The target is a bacterial phage endoprotease: MTRDETINFLRREQQIDDMKAVMSTPEGRRFIWRQLGEAGVFRPSFVAGSPDTTSFNEGSRNCGLLLLAEIMSEAPENFLIMQKEAIENERRNKKETDRNIGRGDFDN

The starting design is an 82-residue minibinder: SIYIEAEFPLDDDGVPLPIPFDVDDEDLAEALSDLIAALEEAQETGVFSDEIRELAESLMEEYGGNPQARIAFNAYKLLARR

The predicted pose of the binder on its target:
Amino acid sequence: MTRDETINFLRREQQIDDMKAVMSTPEGRRFIWRQLGEAGVFRPSFVAGSPDTTSFNEGSRNCGLLLLAEIMSEAPENFLIMQKEAIENERRNKKETDRNIGRGDFDN
Amino acid sequence: SIYIEAEFPLDDDGVPLPIPFDVDDEDLAEALSDLIAALEEAQETGVFSDEIRELAESLMEEYGGNPQARIAFNAYKLLARR
């Protein structure tokens, strides 16, 4: 193995370890899920009548999908935990919103 | 490619479509939770039982049109391959 091949191998191994470390904590999983959402992974890119905005949104979403694909490649077990947590969090938020629509939050 | 392996839905230009996050389906949320719990146990024991395969296949049979279910199934396939 050449010196350059050894450096690239070690760099790749550290990148994998870093991804696993981020995905191993609830804080890291929530951060990554938010980044996927902000990149547009969970919603459409298309904006009617604006090809330039549509193209920009497609580029942003592609970056988010590359991150998601890396997570699936390196830590699929932690992806599943992240997905479950996101579903549970959104179900909790939906319940609280439905309750608030029927009442006021400022009542004692 | 990574997109094909994850079975990302694509538009006519080959661009990945959105992966909608729908929390209104309580049965889907429960099915995902059951599969994830079974996979966590299998990772600890090293034993991938027929029950796990049945959960994953049932998920695809009932929810195979749902992108979140498809991604979860792909994660199962990657883990079961070991």

The site is mostly helical. Target Met72, Pro76, Phe79, Leu80 and Ile87 offer a nonpolar surface, with Gln83, Lys84 and Arg91 adding polar groups. The binder meets it with helices 1 and 3, while its long opening loop reaches the target loop around Phe42.

All structures and effects here are model predictions, untested by experiment. Each design makes substitutions in the best binder so far, called the reference.

## Design 1: Ile2, Ile36, Glu40

Q: Consider Ile2 to Phe, Ile36 to Met and Glu40 to Leu. Ile2 touches target Ala69, Ile36 rests on target Leu80 and Lys84, and Glu40 grazes target Ile81. Does this raise, lower or preserve predicted binding?

A: It lowers it sharply. No reliable pose emerges, and no single substitution can be blamed.

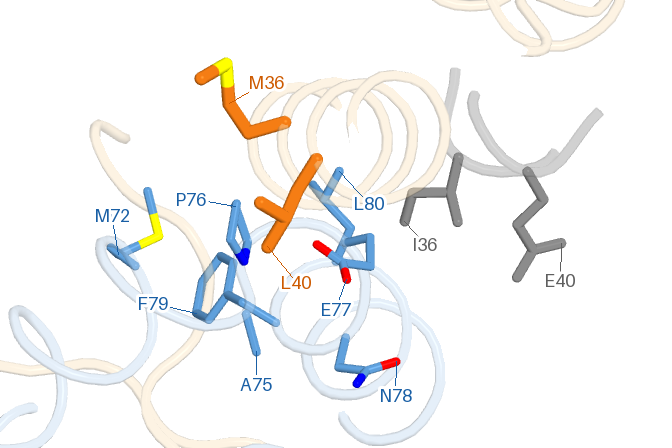
Ile36 to Met and Glu40 to Leu near target Pro76 and Leu80, with old side chains gray, new ones orange and target residues blue. Dashes in these pictures mark polar contacts in a single prediction; the text counts only contacts that most of the models share.

## Design 2: Asp11, Leu39, Leu78

Q: Asp11 has no steady partner, Leu39 brushes target Leu80, and Leu78 covers target Met72 and Pro76. True or false: Asp11 to Ser, Leu39 to Gly and Leu78 to Val leave predicted binding about equal?

A: False; it is far worse, and the pose is uncertain. Trimming both leucines may cost packing and helix stability.

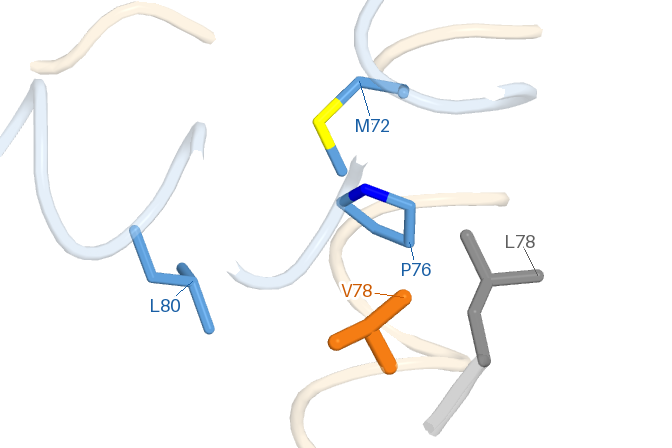
Leu78 to Val beside target Met72, Pro76 and Leu80.

## Design 3: Leu39

Q: Suppose we might order Leu39 to Ile, where helix 1 just reaches target Leu80. Is it expected to bind better or worse?

A: Better, and this prediction makes it the reference. Ile39 settles against target Leu80, perhaps because its branching fits more snugly. The pose shifts: binder Ser33 gains a hydrogen bond to target Arg91 and binder Ile36 meets target Gln83, while binder Ile2, Tyr3 and Phe8 lose contacts.

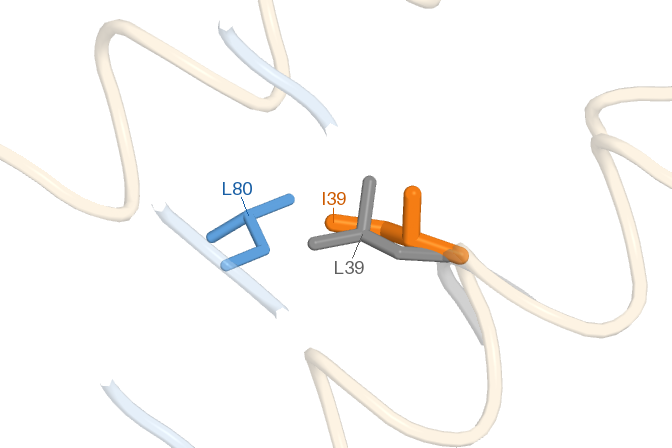
Leu39 to Ile beside target Leu80.

## Design 4: Glu40, Pro67, Ala75

Q: Glu40 forms a salt bridge with target Lys84, Pro67 touches target Phe42, and Ala75 sits against target Met72 and Leu80. Do Glu40 to Gln, Pro67 to Asp and Ala75 to Val improve modelled binding?

A: No, it falls steeply. In a different pose, Gln40 loses the bridge, Asp67 meets target Leu66, and Val75 only skims target Met72. Lost charge pairing and crowding could both contribute.

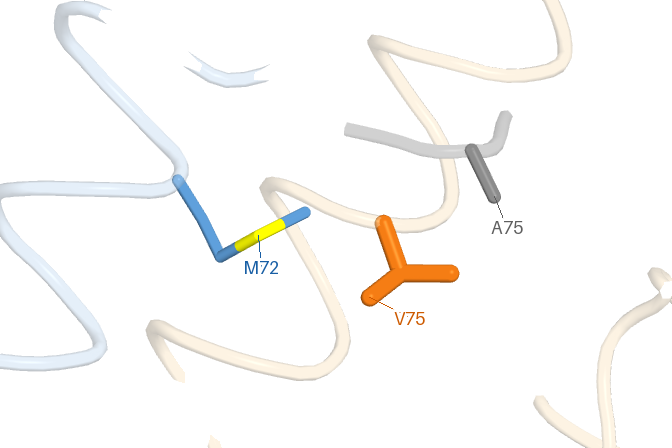
Ala75 to Val near target Met72.

## Design 5: Gln68

Q: In helix 3, Gln68 lies against target Trp33 and Phe42 and hydrogen-bonds to target Gln83 through backbone and side chain. Is Gln68 to Tyr a tighter or looser predicted binder?

A: Much looser, with no dependable modelled pose. A bulky ring probably cannot reproduce the amide's hydrogen-bond geometry.

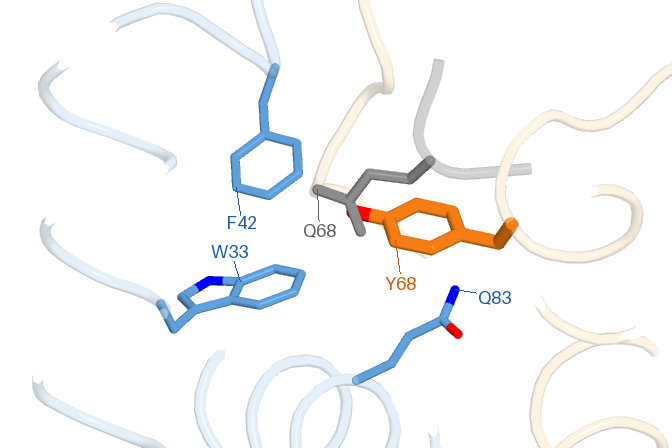
Gln68 to Tyr among target Trp33, Phe42 and Gln83.

## Design 6: Pro67

Q: Consider Pro67 to Ala, where helix 3 touches target Phe42. Does it raise, lower or preserve computed binding?

A: It roughly preserves it, and the reference stays. Ala67 makes no lasting contact, and binder Ser33 loses its hydrogen bond to target Arg91, suggesting neither interaction is essential.

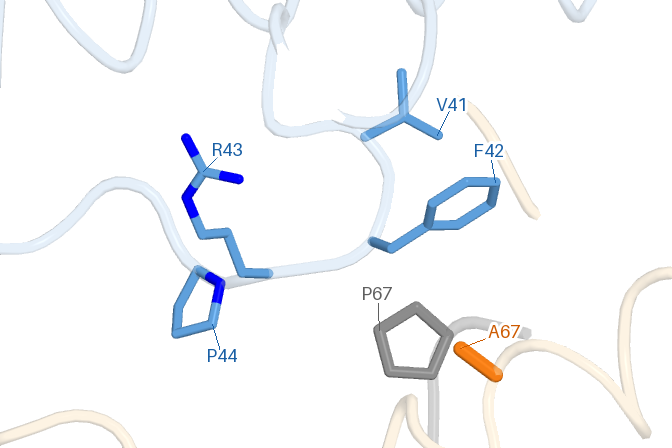
Pro67 to Ala near target Val41 through Pro44.

## Design 7: Ser33, Ile39, Ala72

Q: Ser33 hydrogen-bonds to target Arg91, Ile39 contacts target Leu80, and Ala72 grazes target Leu80 and Gln83. True or false: with Ser33 to Trp, Ile39 to Phe and Ala72 to Val, predicted binding matches the reference?

A: False; it drops greatly, leaving no convincing pose. All three side chains grow, so crowding is plausible.

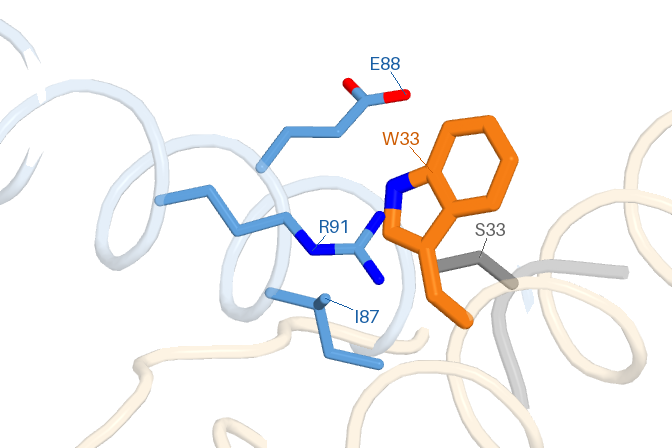
Ser33 to Trp near target Ile87, Glu88 and Arg91.

## Design 8: Pro20, Asp22, Glu30

Q: Loop residue Pro20 lacks a steady contact, Asp22 sits near the like-charged target Glu90, and Glu30 in helix 1 pairs with target Arg91. Would Pro20 to Val, Asp22 to Leu and Glu30 to Gln make predicted binding better or worse?

A: Worse. The binder sits differently, with Val20 against target Arg43 and Pro44, its backbone hydrogen-bonded to target Arg61, and Leu22 against target Glu58. Gln30 has no partner. The new contacts apparently do not repay losing the salt bridge and the earlier pose.

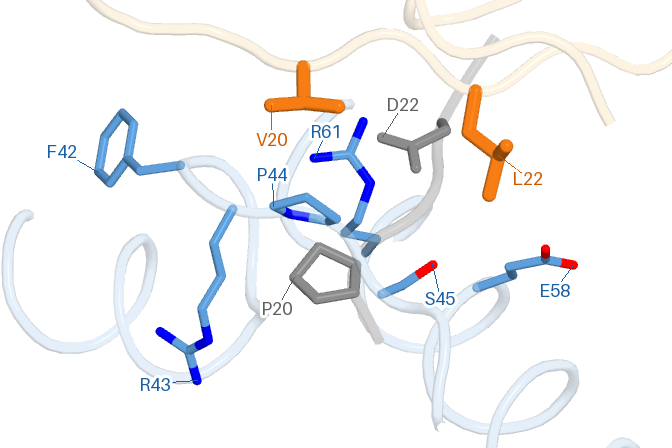
Pro20 to Val and Asp22 to Leu near target Arg43, Pro44, Glu58 and Arg61.

## Design 9: Ala72

Q: Ala72 in helix 3 lightly touches target Leu80 and Gln83. Does Ala72 to Arg improve predicted binding?

A: No, it is far worse, with no trustworthy pose. There is probably too little room for a long, charged side chain.

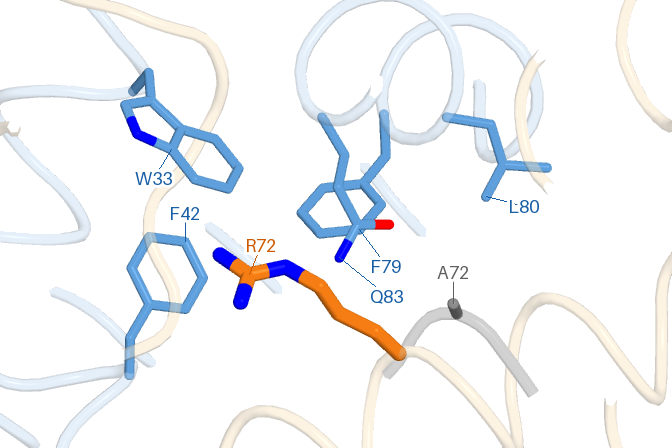
Ala72 to Arg near target Phe79, Leu80 and Gln83.

## Design 10: Phe21

Q: Loop residue Phe21 leans on target Phe42 and Arg43. Is Phe21 to Arg modelled as tighter or looser?

A: Much looser, by prediction. Arg21 finds no steady partner, and the pose shifts, bringing binder Phe8 onto target Leu65 and Leu68 but pulling binder Ile71 off target Met72. Lost aromatic packing and repulsion from target Arg43 are plausible causes.

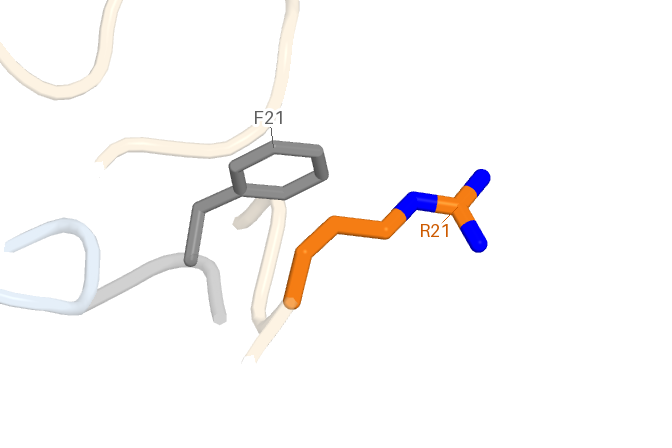
Phe21 to Arg, with no target residue close enough to draw.

## Design 11: Leu17, Glu26, Leu79

Q: Consider Leu17 to Phe, Glu26 to Asp and Leu79 to Asn. Leu17 skims target Arg43, Glu26 grazes target Arg91 and Lys94, and Leu79 rests on target Pro76 and Glu77. Does predicted binding rise, fall or hold?

A: It falls sharply, without a clear pose. Losing Leu79's packing may matter, though this design cannot isolate it.

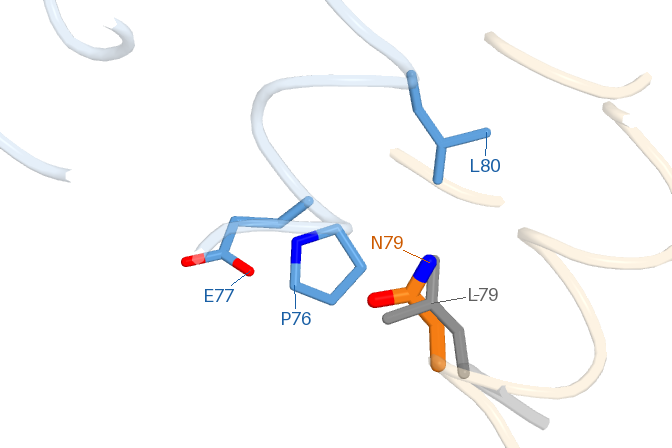
Leu79 to Asn beside target Pro76, Glu77 and Leu80.

## Design 12: Phe21

Q: Phe21 to Glu replaces the ring lying against target Phe42 and Arg43. True or false: computed binding stays about equal?

A: False; it is worse. Glu21 still touches target Phe42, but the pose shifts and binder Ser33, Ile36 and Pro67 lose contacts. The ring seems valuable, and glutamate may cost less than arginine because target Arg43 is positive.

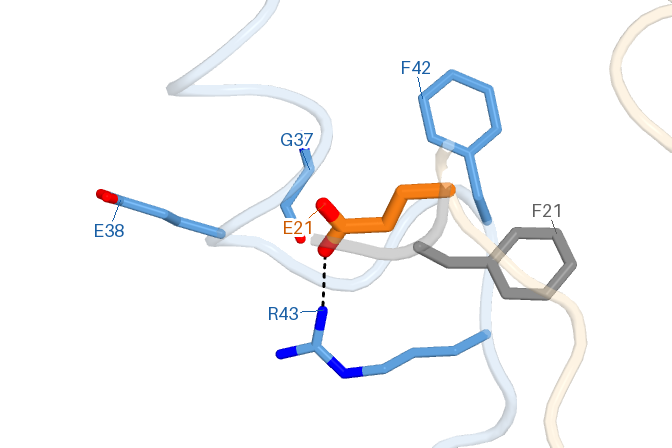
Phe21 to Glu near target Glu38, Phe42 and Arg43.

## Design 13: Leu79

Q: Say we are weighing an order for Leu79 to Gln, where helix 3 covers target Pro76 and Glu77. Is expected binding better or worse?

A: Far worse, and the binder cannot be placed reliably. As with asparagine, a polar amide seems a poor replacement for leucine against a proline ring.

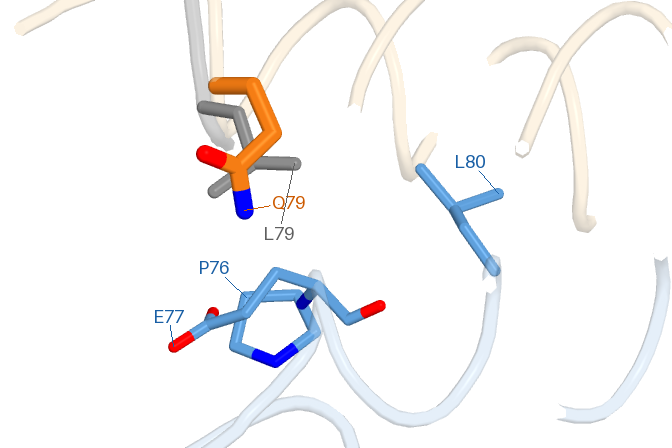
Leu79 to Gln beside target Pro76, Glu77 and Leu80.

## Design 14: Ala72

Q: Ala72 only brushes target Leu80 and Gln83. Does Ala72 to Leu strengthen modelled binding?

A: No, it weakens greatly, with no settled pose. Since nonpolar leucine fares like arginine, size is the likely problem: a light contact need not mean spare room.

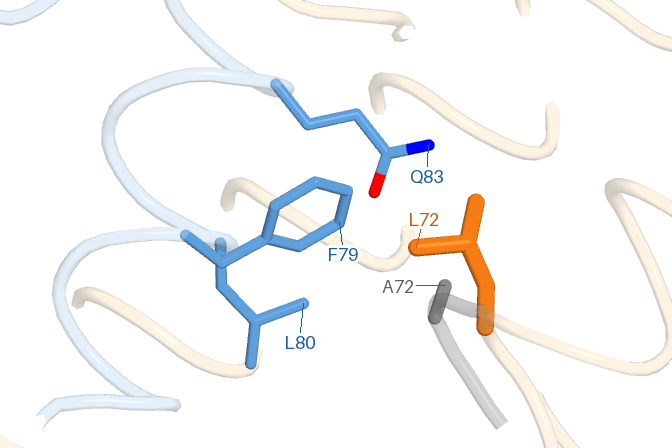
Ala72 to Leu near target Phe79, Leu80 and Gln83.

## Design 15: Gln68

Q: Gln68 contacts target Trp33 and Phe42 and hydrogen-bonds to target Gln83. Is predicted binding tighter or looser with Gln68 to Glu?

A: Far looser, and the pose is unresolved. Glutamate keeps the shape but swaps a hydrogen-bond donor for a charge. Together with the tyrosine result, this points to a need for the neutral amide.

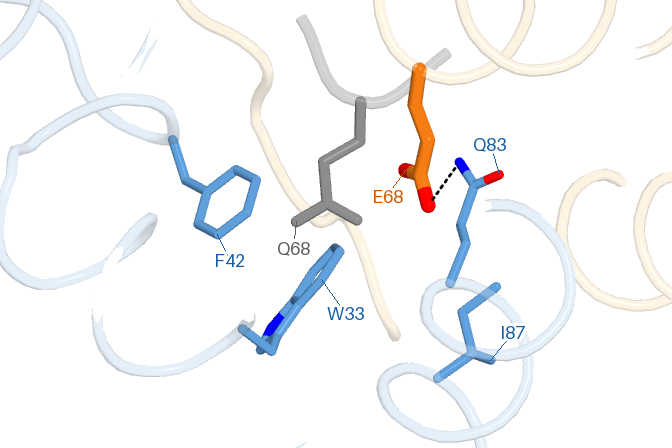
Gln68 to Glu among target Trp33, Phe42, Gln83 and Ile87.

## Design 16: Leu32

Q: Consider Leu32 to Phe, where helix 1 meets target Ile87. Does it raise, lower or preserve predicted binding?

A: It lowers it substantially. Phe32 reaches target Gln83 as well as Ile87, but the pose shifts. Binder Phe8 and Pro16 gain contacts while Ser33 and Ile36 lose some, suggesting the ring pushes helix 1 out of place.

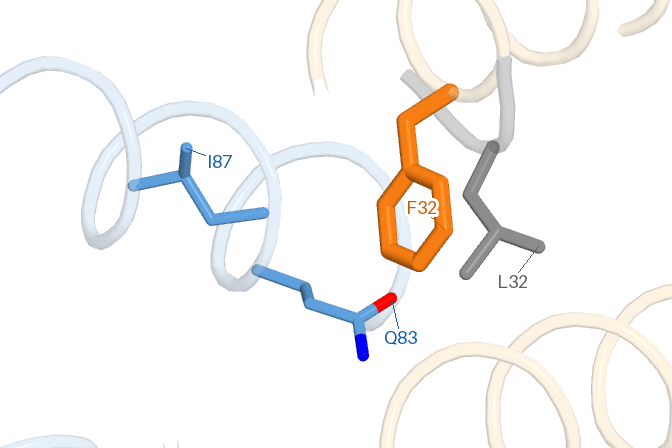
Leu32 to Phe beside target Gln83 and Ile87.

## Design 17: Ile71

Q: Ile71 in helix 3 touches target Phe42, Leu68, Met72 and Phe79. True or false: Ile71 to Ala leaves predicted binding about equal?

A: False; it improves, and this becomes the reference. Ala71 keeps only target Phe79, and binder Ser33 loses its hydrogen bond to target Arg91. The contacts do not explain the gain, though relief of crowding is possible.

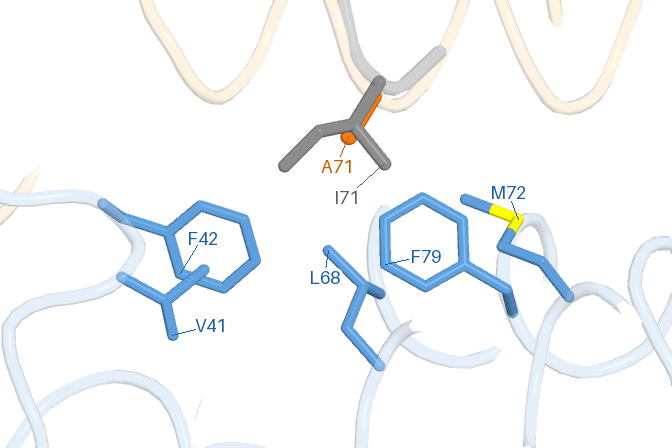
Ile71 to Ala among target Phe42, Leu68, Met72 and Phe79.

## Design 18: Ile4, Ser33, Ala72

Q: Ile4 has no steady partner, Ser33 now skims target Ile87 and Arg91, and Ala72 grazes target Phe79, Leu80 and Gln83. Would Ile4 to Arg, Ser33 to Glu and Ala72 to Tyr make expected binding better or worse?

A: Far worse, with no credible pose. Tyr72 is a suspect, given the earlier results there, but the others may contribute.

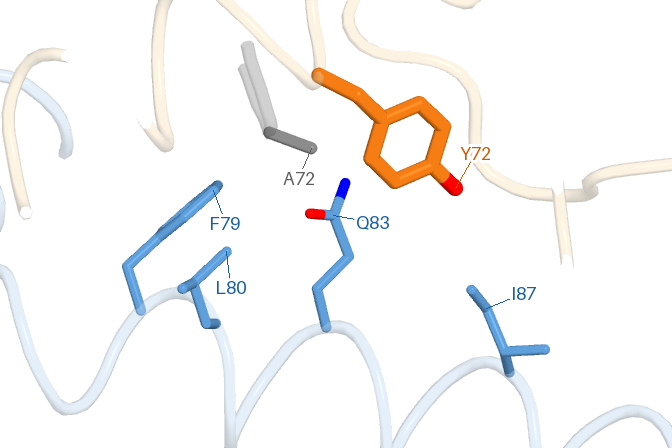
Ala72 to Tyr near target Phe79, Leu80, Gln83 and Ile87.

## Design 19: Ser33, Pro67, Leu78

Q: Ser33 brushes target Ile87 and Arg91, Pro67 meets target Phe42, and Leu78 covers target Met72 and Pro76. Do Ser33 to Leu, Pro67 to Ala and Leu78 to Arg improve predicted binding?

A: Yes, it goes up, and all three are kept. Leu33 nestles against target Lys84, Ile87 and Arg91, while Ala67 and Arg78 retain their predecessors' contacts. Binder Arg70 also no longer sits near the like-charged target Arg61. Leu33's added packing is a plausible cause, but it is not tested alone.

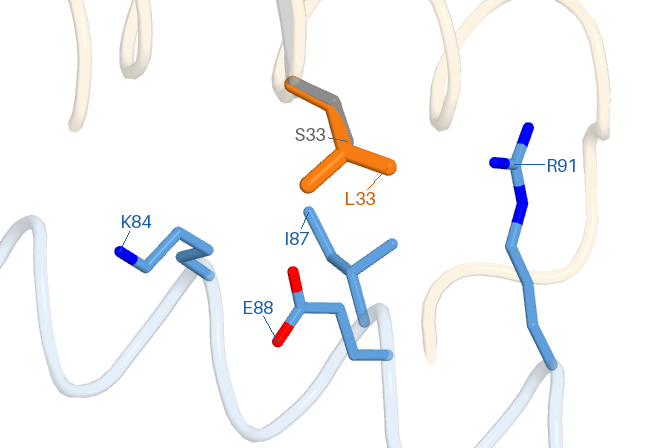
Ser33 to Leu among target Lys84, Ile87, Glu88 and Arg91.

## The resulting binder

Design 19 is the best overall, predicted to bind far better than the start. It carries Ser33 to Leu, Leu39 to Ile, Pro67 to Ala, Ile71 to Ala and Leu78 to Arg.

Its sequence is: SIYIEAEFPLDDDGVPLPIPFDVDDEDLAEALLDLIAAIEEAQETGVFSDEIRELAESLMEEYGGNAQARAAFNAYKRLARR

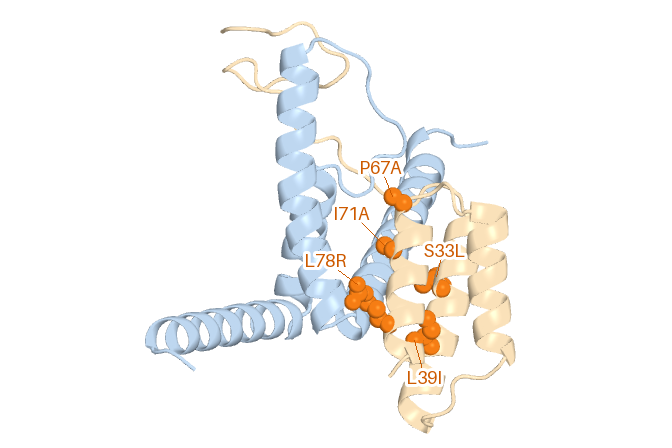
The final complex, with the target pale blue, the binder pale orange and side chains that differ from the start as orange spheres.

## What this target wants

The predictions favor aliphatic side chains along binder helix 1, where Leu32, Leu33, Ile36 and Ile39 cover the target surface around Leu80, Lys84 and Ile87. Acidic residues flank them: binder Glu26 and Glu30 pair with target Arg91, and binder Glu40 with target Lys84.

On binder helix 3, they favor Gln68 for hydrogen bonding to target Gln83, small alanines at 71 and 72, and nonpolar Leu79 against target Pro76. Alanine may also suit position 75, and arginine is accepted at 78, though neither position is varied alone. In the binder's loop, they favor aromatic Phe21 against target Phe42.

They argue against added bulk at binder positions 32 and 72, charge at 21, polar amides at 79, and an acid or aromatic ring at 68. Fit appears to count for more here than sheer amount of contact.